Researcher: The target is a zinc finger protein from Actinomycetes, possibly just one domain of it: MFLGREQVWWIVPAGQQIRHAITDHPGSRPAGDLVTALCSAGVKLPYETWPTSREPASRRITARCPVCETRVADRQEKVEGLTVSTWDS

The starting nanobody, numbered sequentially, is: QVQLVESGGGSVQPGGSLRLSCVVSGYSERILWKGWFRQVPGKGLEWVSGILTENGRPYYADSVKGRFTISQDNAKNTVYLQMNSLKPEDTAMYYCAAFIRSRSGPLANYYWGKGTQVTVSS

Backbone model:
Amino acid sequence: MFLGREQVWWIVPAGQQIRHAITDHPGSRPAGDLVTALCSAGVKLPYETWPTSREPASRRITARCPVCETRVADRQEKVEGLTVSTWDS
Amino acid sequence: QVQLVESGGGSVQPGGSLRLSCVVSGYSERILWKGWFRQVPGKGLEWVSGILTENGRPYYADSVKGRFTISQDNAKNTVYLQMNSLKPEDTAMYYCAAFIRSRSGPLANYYWGKGTQVTVSS
């Protein structure tokens, strides 16, 4: 039986200090590309920082956009098997 | 360009009240969300409360629900945080934040104030 698996990724968009939820895979498109977050606003995919540091810079950023958080919660109620992951860069 | 200016911080005893204000200026784009975060030294940034501009719906972190009330005055581009029944655990730097969509497309960013200190102690 075919079931599409929906994925949600928490990212720190380029130029921001807070995480947003997106459904596009963050690594499948160039850094800086504009995508729509669950909060309905455009955000830019992050640039890699950690090849020049010991760890991804985004690991320190744990605060989440409250609108995105609400939309993720709503989606989790409606979609069985929703995968929610954190993307660090 | 965009400026967020907080006011209303200070020192109070446990059980006291404070009202924070934040005036947002210098924007030519749509504010989607505005609200408050706080930070205790040595800890991460914690979301406190926010309000959706389009319908005025308020949201609260569990730790402040029932004690804090957020409101807005869109004619003055101001968001307020009424903080009642304050506890020592509420001591933090409080930052106003606004999530603003740019003129040139769907891109939006958070903009931050410099913060206002709230200290709750005997």
């Amino acid at each position: 039986m075919f079931l599409g698996r929906e994925q949600v990724w928490w990212i720190v968009p380029a130029g921001q200090q807070i995480r947003h939820a997106i459904t596009d895979h963050p690594g499948s498109r160039p850094a800086g590309d504009l995508v729509t977050a669950l909060c309905s606003a455009g955000v830019k995919l992050p640039y890699e920082t950690w090849p020049t540091s010991r760890e991804p810079a985004s690991r320190r950023i744990t605060a989440r956009c409250p609108v995105c958080e609400t939309r993720v919660a709503d989606r989790q109620e409606k979609v069985e098997g929703l995968t929610v992951s954190t993307w660090d860069s | 360009q965009v400026q967020l200016v907080e006011s209303g911080g200070g020192s109070v005893q446990p059980g006291g009240s404070l009202r924070l204000s934040c005036v947002v200026s210098g924007y030519s784009e749509r504010i989607l969300w505005k609200g408050w975060f706080r930070q205790v030294p040595g800890k991460g940034l914690e979301w406190v409360s926010g309000i959706l501009t389009e319908n005025g719906r308020p949201y609260y972190a569990d730790s402040v629900k029932g004690r804090f009330t957020i409101s807005q005055d869109n004619a003055k581009n101001t968001v307020y945080l009424q903080m009642n029944s304050l506890k020592p655990e509420d001591t933090a730097m409080y930052y106003c934040a606004a999530f603003i969509r740019s003129r040139s497309g769907p891109l939006a960013n958070y903009y931050w104030g410099k913060g206002t200190q709230v200290t709750v102690s005997s």

Modeller: Every effect on binding here is a computational judgement drawn from predicted structures, not a measurement.

Researcher: How does L32D+R101H+Y110F fare?

Modeller: It comes out far behind the starting design in the prediction. In CDR3, R101 hydrogen-bonds to the backbone of target S40, which the shorter histidine may not reach, and Y110 rests on target I18 and C65. L32 in CDR1 only grazes target A41. The candidate has no reliable pose, so the cause is uncertain.

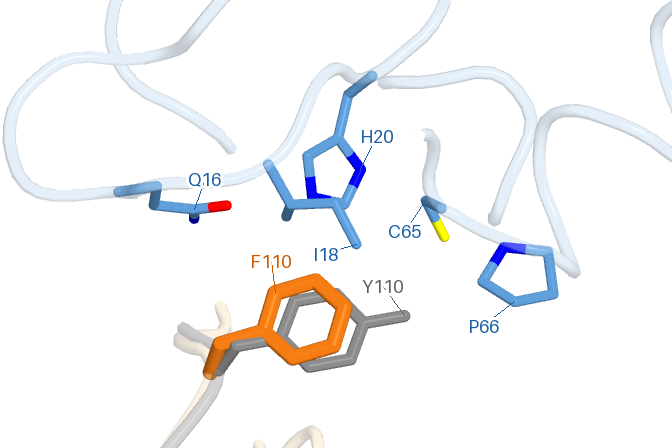
Y110F overlaid on the earlier pose near target I18 and C65, with the old side chain gray, the new one orange and target residues blue. The close-ups each come from a single predicted structure, whose polar contacts are dashed; the description keeps to bonds found in a majority of the models.

Researcher: What about L52Y+Y59H+P106S?

Modeller: That comes out behind, with no dependable placement. In CDR2, L52 lies against target V67, and Y59 brushes target T70. P106 in CDR3 sits on target L34 and G42, with a backbone hydrogen bond to the latter. Tyrosine's bulk or serine's flexibility could disturb that fit.

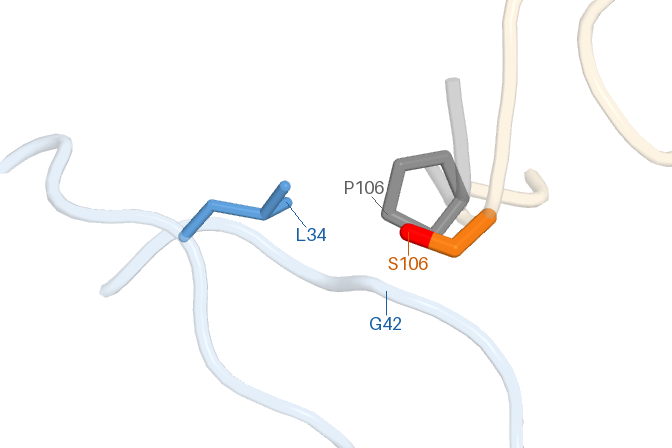
P106S overlaid on the earlier pose, with target L34 and G42.

Researcher: And Y59K+F99R+L107M?

Modeller: The prediction puts it far behind and cannot place it firmly. In CDR3, F99 covers target H20, C39 and A41, while L107 meets target L34 and K44. Arginine at 99 may bury a charge on a largely nonpolar patch.

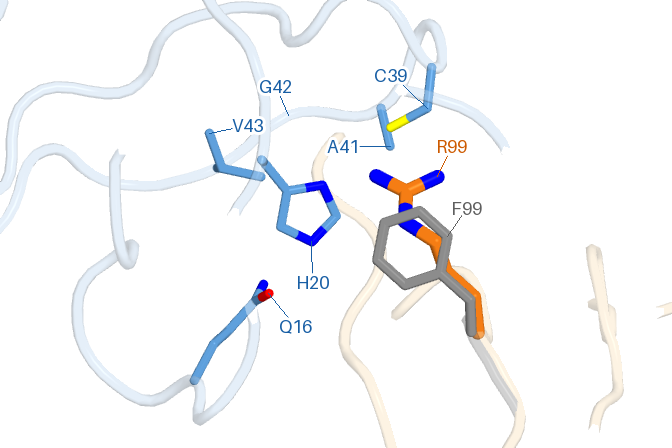
F99R overlaid on the earlier pose, with target H20, C39 and A41.

Researcher: What does W33F+F99L+R101K do?

Modeller: It comes out ahead in the prediction and becomes the running best, with a shifted pose. F33 in CDR1 keeps the tryptophan's contacts with target P66 and V67, on a helix. L99 retains target C39 but trades H20 and A41 for V67. K101 has no lasting contact.

Nearby, L107 moves onto target T36 and G42. A108 swaps its hydrogen bond with target Q16 for a backbone bond with target S40, while P106 releases target L34 and G42. The smaller side chains may let CDR3 settle differently against the target's strand, though no single substitution can be credited.

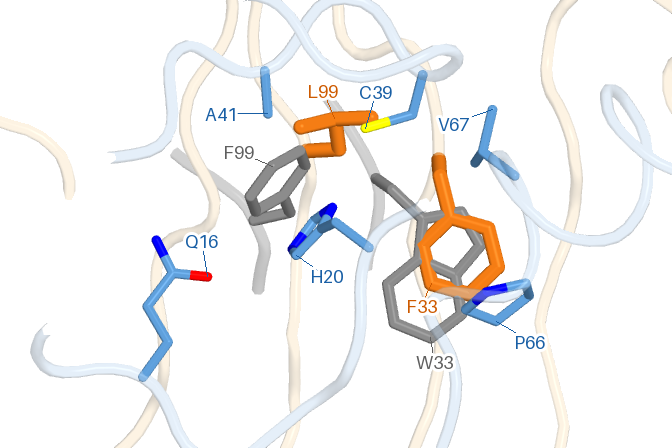
F99L and W33F, with target H20, C39, A41, P66 and V67.

Researcher: From there, how does F33Y+L99F+A108G compare?

Modeller: It falls far behind the running best. Y33 keeps target P66 but loses V67, and F99 returns to target H20, C39 and A41. G108 bonds to target Q16 in place of S40, and L107 leaves target T36 and G42. K101 gains a bond to target S40, but the interface largely resembles the starting arrangement.

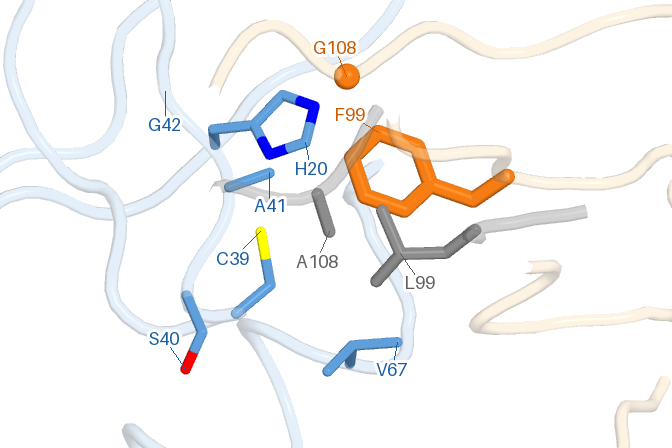
L99F and A108G, with target H20, C39, S40, G42 and V67.

Researcher: What happens with E54Y+L107H+A108Q?

Modeller: It lands far behind, without a trustworthy pose. In the running best, E54 in CDR2 forms a salt bridge with target R71, which tyrosine cannot make. Larger or more polar side chains at 107 and 108 may also fit poorly against target T36, S40 and G42.

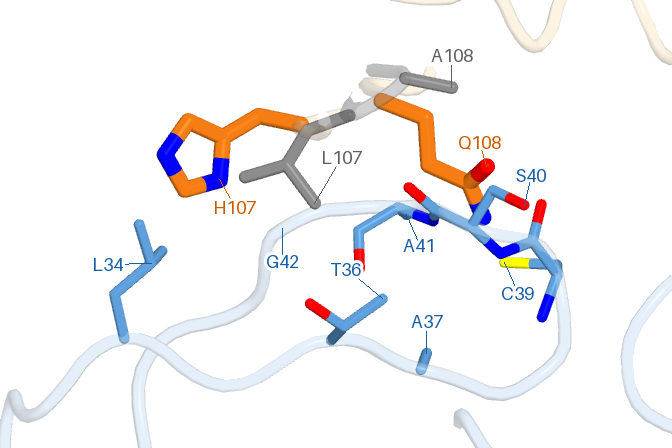
A108Q and L107H overlaid on the earlier pose, with target T36, S40 and G42.

Researcher: And F33H+E54R+L107I?

Modeller: This too comes out far behind, and its position is unresolved. Arginine at 54 would face the like charge of target R71. Histidine brings polarity to the nonpolar target P66 and V67, and isoleucine reshapes the contact with target T36.

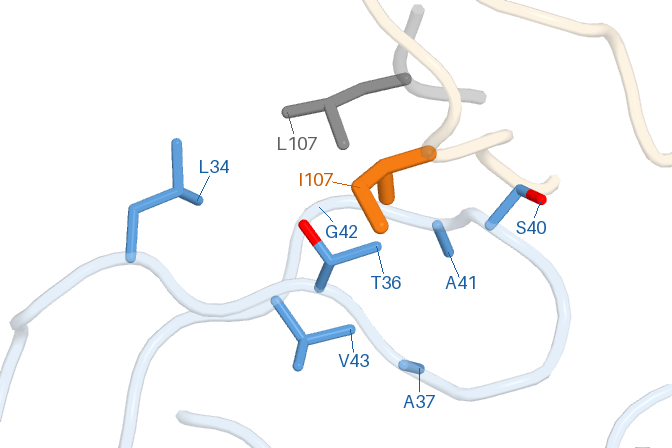
L107I overlaid on the earlier pose, with target T36 and G42.

Researcher: Where does L32P+L99E+Y110A end up?

Modeller: Far behind in the prediction, with no clear docking. Glutamate puts a charge where L99 meets target C39 and V67, and alanine removes the ring lying on target I18, H20 and C65. Proline could also distort CDR1.

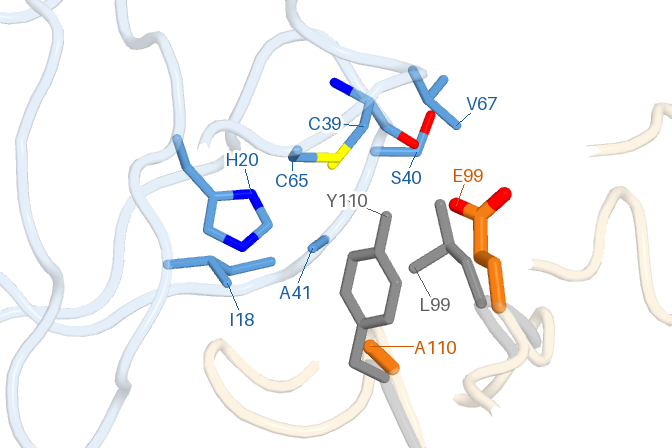
L99E and Y110A overlaid on the earlier pose, with target I18, H20, C39, C65 and V67.

Researcher: How about E54Q+P106N+A108H?

Modeller: It trails by a wide margin and finds no convincing pose. Glutamine has roughly glutamate's shape but lacks the charge that pairs with target R71. Histidine may crowd target S40, where A108 fits closely. P106 only skims that serine in the running best.

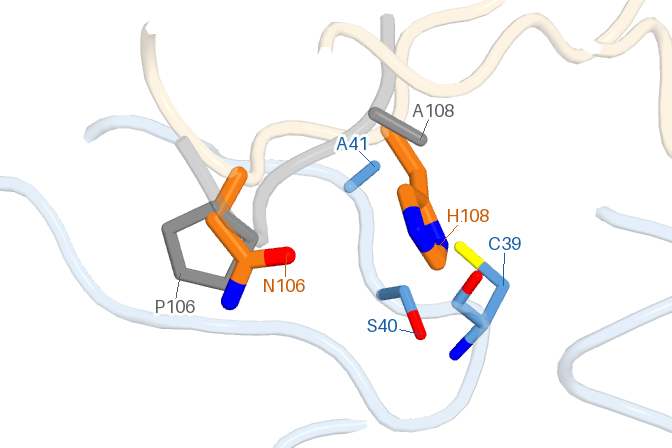
A108H and P106N overlaid on the earlier pose, with target C39, S40 and A41.

Researcher: What of E54Y+L99F+N109H?

Modeller: The prediction leaves it far behind, with its placement uncertain. N109 in CDR3 hardly reaches target G42, so likelier causes are losing the charge opposite target R71 and enlarging the side chain beside target C39 and V67.

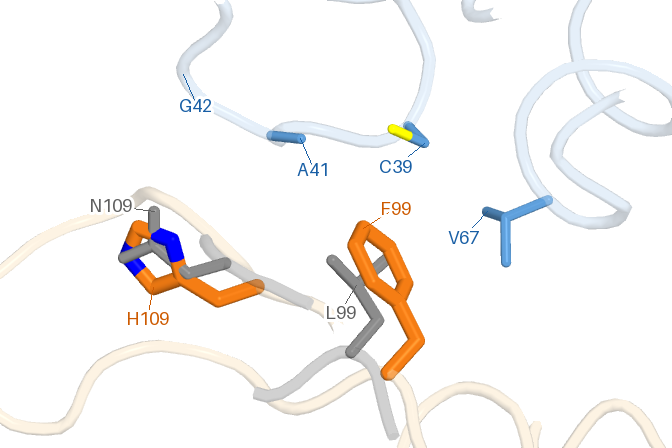
L99F and N109H, with target C39, G42 and V67.

Researcher: Does L52S+L107Y+N109H change things?

Modeller: It comes out behind. Y107 keeps target T36 and G42 and adds L34 and A41. However, S52 loses the leucine's contacts with target V67 and T70, and H109 makes no consistent contact. Broader coverage of the strands apparently fails to compensate for less nonpolar contact with the helix.

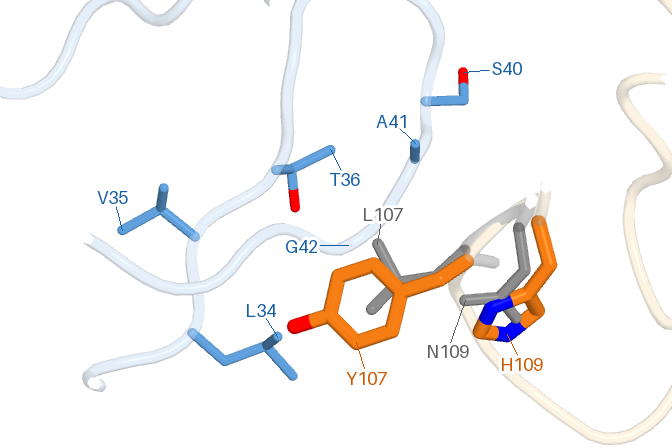
L107Y and N109H, with target L34, T36, A41 and G42.

Researcher: And L32F+F33L+P106S?

Modeller: That drops far behind, lacking a credible pose. Leucine removes the flat ring lying against target P66 and V67. Phenylalanine adds bulk at 32, where leucine only brushes target C39 and S40. Either could unsettle CDR1.

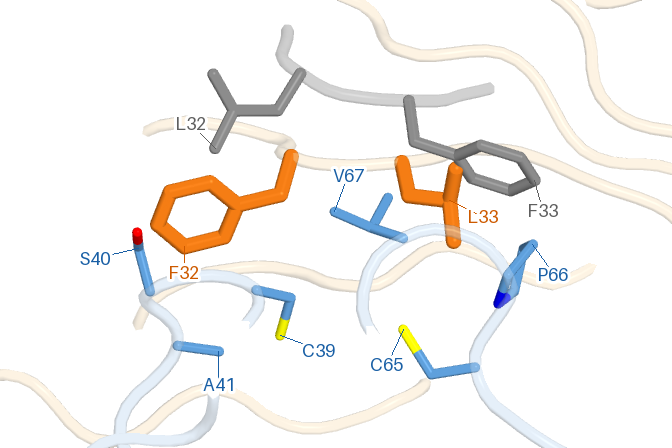
F33L and L32F, with target C39, S40, P66 and V67.

Researcher: What is predicted for E54D+A108P+Y110R?

Modeller: It comes out far behind, and no pose is well supported. Proline lacks the backbone NH, so it probably disrupts A108's pairing with target S40 and G42. Aspartate keeps the charge but has less reach toward target R71, while arginine replaces the ring on target I18 and C65 with a charged chain.

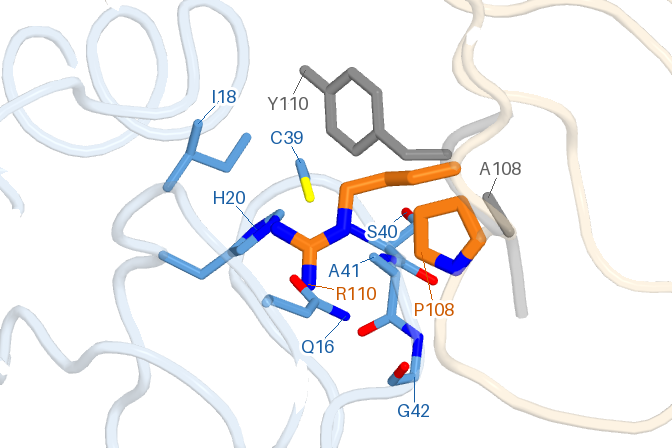
Y110R and A108P overlaid on the earlier pose, with target I18, H20, S40 and G42.

Researcher: How does L32N+F33D+L52G do?

Modeller: The prediction has it far behind, with no settled position. F33 and L52 together cover target P66, V67 and T70. An acid and a glycine would strip much of the nonpolar cover from that helix.

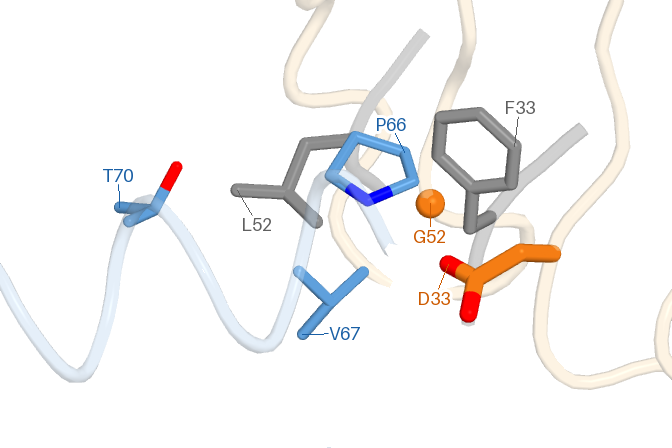
F33D and L52G, with target P66, V67 and T70.

Researcher: And L52Y+L107F+Y110L?

Modeller: It also finishes far behind and docks unreliably. The rings add bulk against target V67 and T36, while leucine at 110 may be too small to span target I18, H20 and C65. Shape seems to matter as well as hydrophobicity.

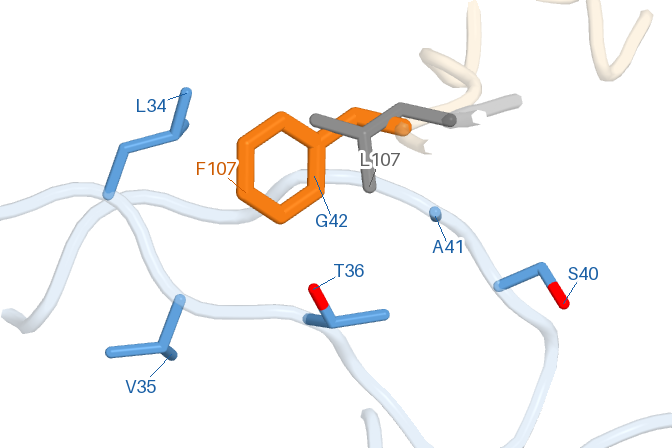
L107F, with target L34, T36 and G42.

Researcher: What about L32I+L52I+L99F?

Modeller: It comes out far behind. I32 reaches target V67 as F33 loses it, and I52 meets target P66 and V67. F99 again takes target H20, C39 and A41, and A108 loses target S40. The same exchange appears with F33Y+L99F+A108G, suggesting that phenylalanine at 99 works against the shifted CDR3 arrangement.

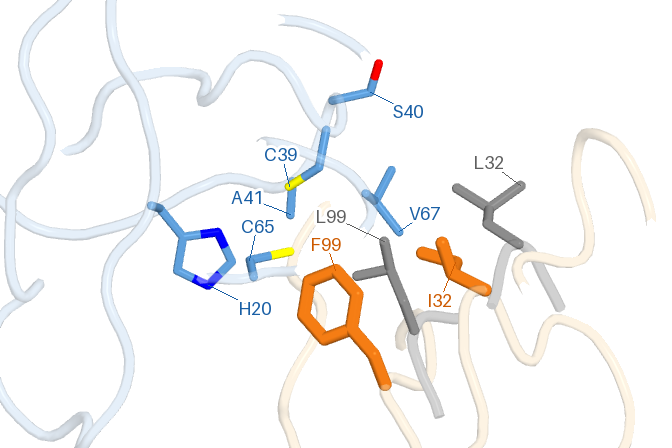
L99F and L32I, with target H20, C39, A41 and V67.

Researcher: How does L32M+F33L+L99V compare?

Modeller: It sits far behind in the prediction, without a reliable pose. Everything stays nonpolar, but smaller side chains at both 33 and 99 may leave gaps around target C39, P66 and V67.

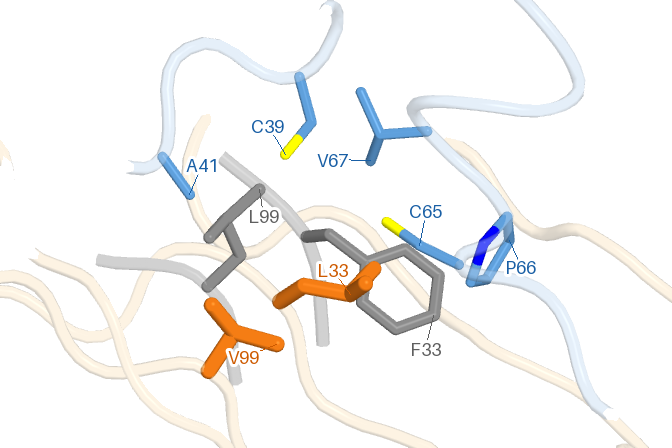
F33L and L99V, with target C39, P66 and V67.

Researcher: And S28T+L52I+P106G?

Modeller: This comes out ahead and becomes the running best. Position 28 in CDR1 still has no stable contact. I52 keeps target V67 but loses T70, and G106 skims target S40 as proline did. Glycine might relax CDR3, but the contacts don't explain the gain.

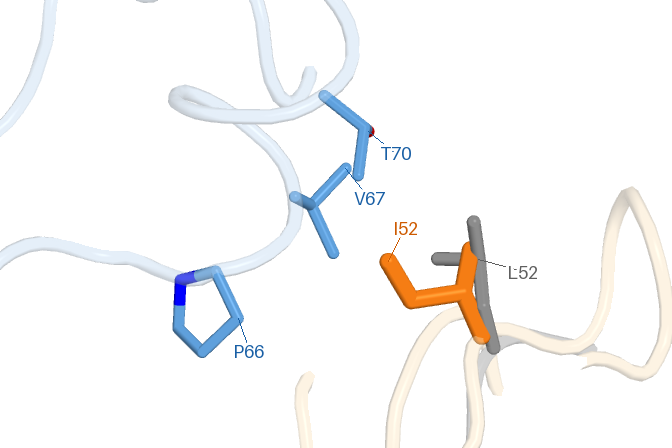
L52I, with target P66, V67 and T70.

Researcher: Which design is best overall?

Modeller: The one combining W33F+F99L+R101K with S28T+L52I+P106G. It comes out far ahead of the start in the prediction, with a moderately confident interface: QVQLVESGGGSVQPGGSLRLSCVVSGYTERILFKGWFRQVPGKGLEWVSGIITENGRPYYADSVKGRFTISQDNAKNTVYLQMNSLKPEDTAMYYCAALIKSRSGGLANYYWGKGTQVTVSS

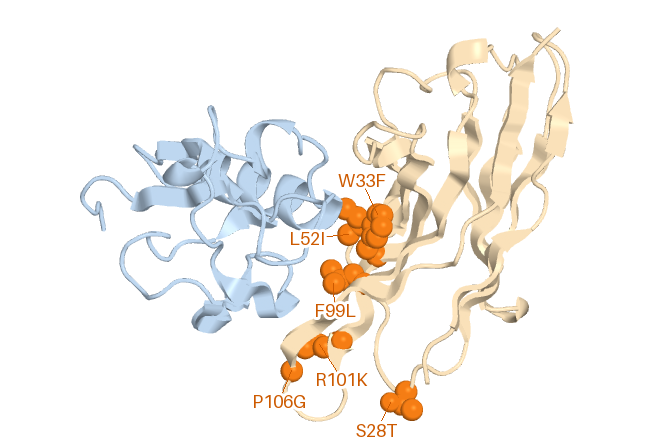
The final complex, with the target pale blue, the binder pale orange and side chains that differ from the start as orange spheres.

Researcher: What does this target want from a binder?

Modeller: The predictions favor nonpolar cover for target P66 and V67, supplied by aromatic F33, aliphatic I52 and framework F37 and W47. Beside these, acidic E54 pairs with target R71.

In CDR3, they favor a medium-sized L99 on target C39 and V67, and L107 on target T36 and G42. A small A108 pairs its backbone with target S40 and G42. Aromatic Y110 covers target I18, H20 and C65, with framework F37 and W112 also on I18.

They disfavor charge or polarity at 33 and 99, returning to phenylalanine at 99, replacing E54 or Y110, and bulk or proline at 108. Because the substitutions always come in groups, each preference remains an inference.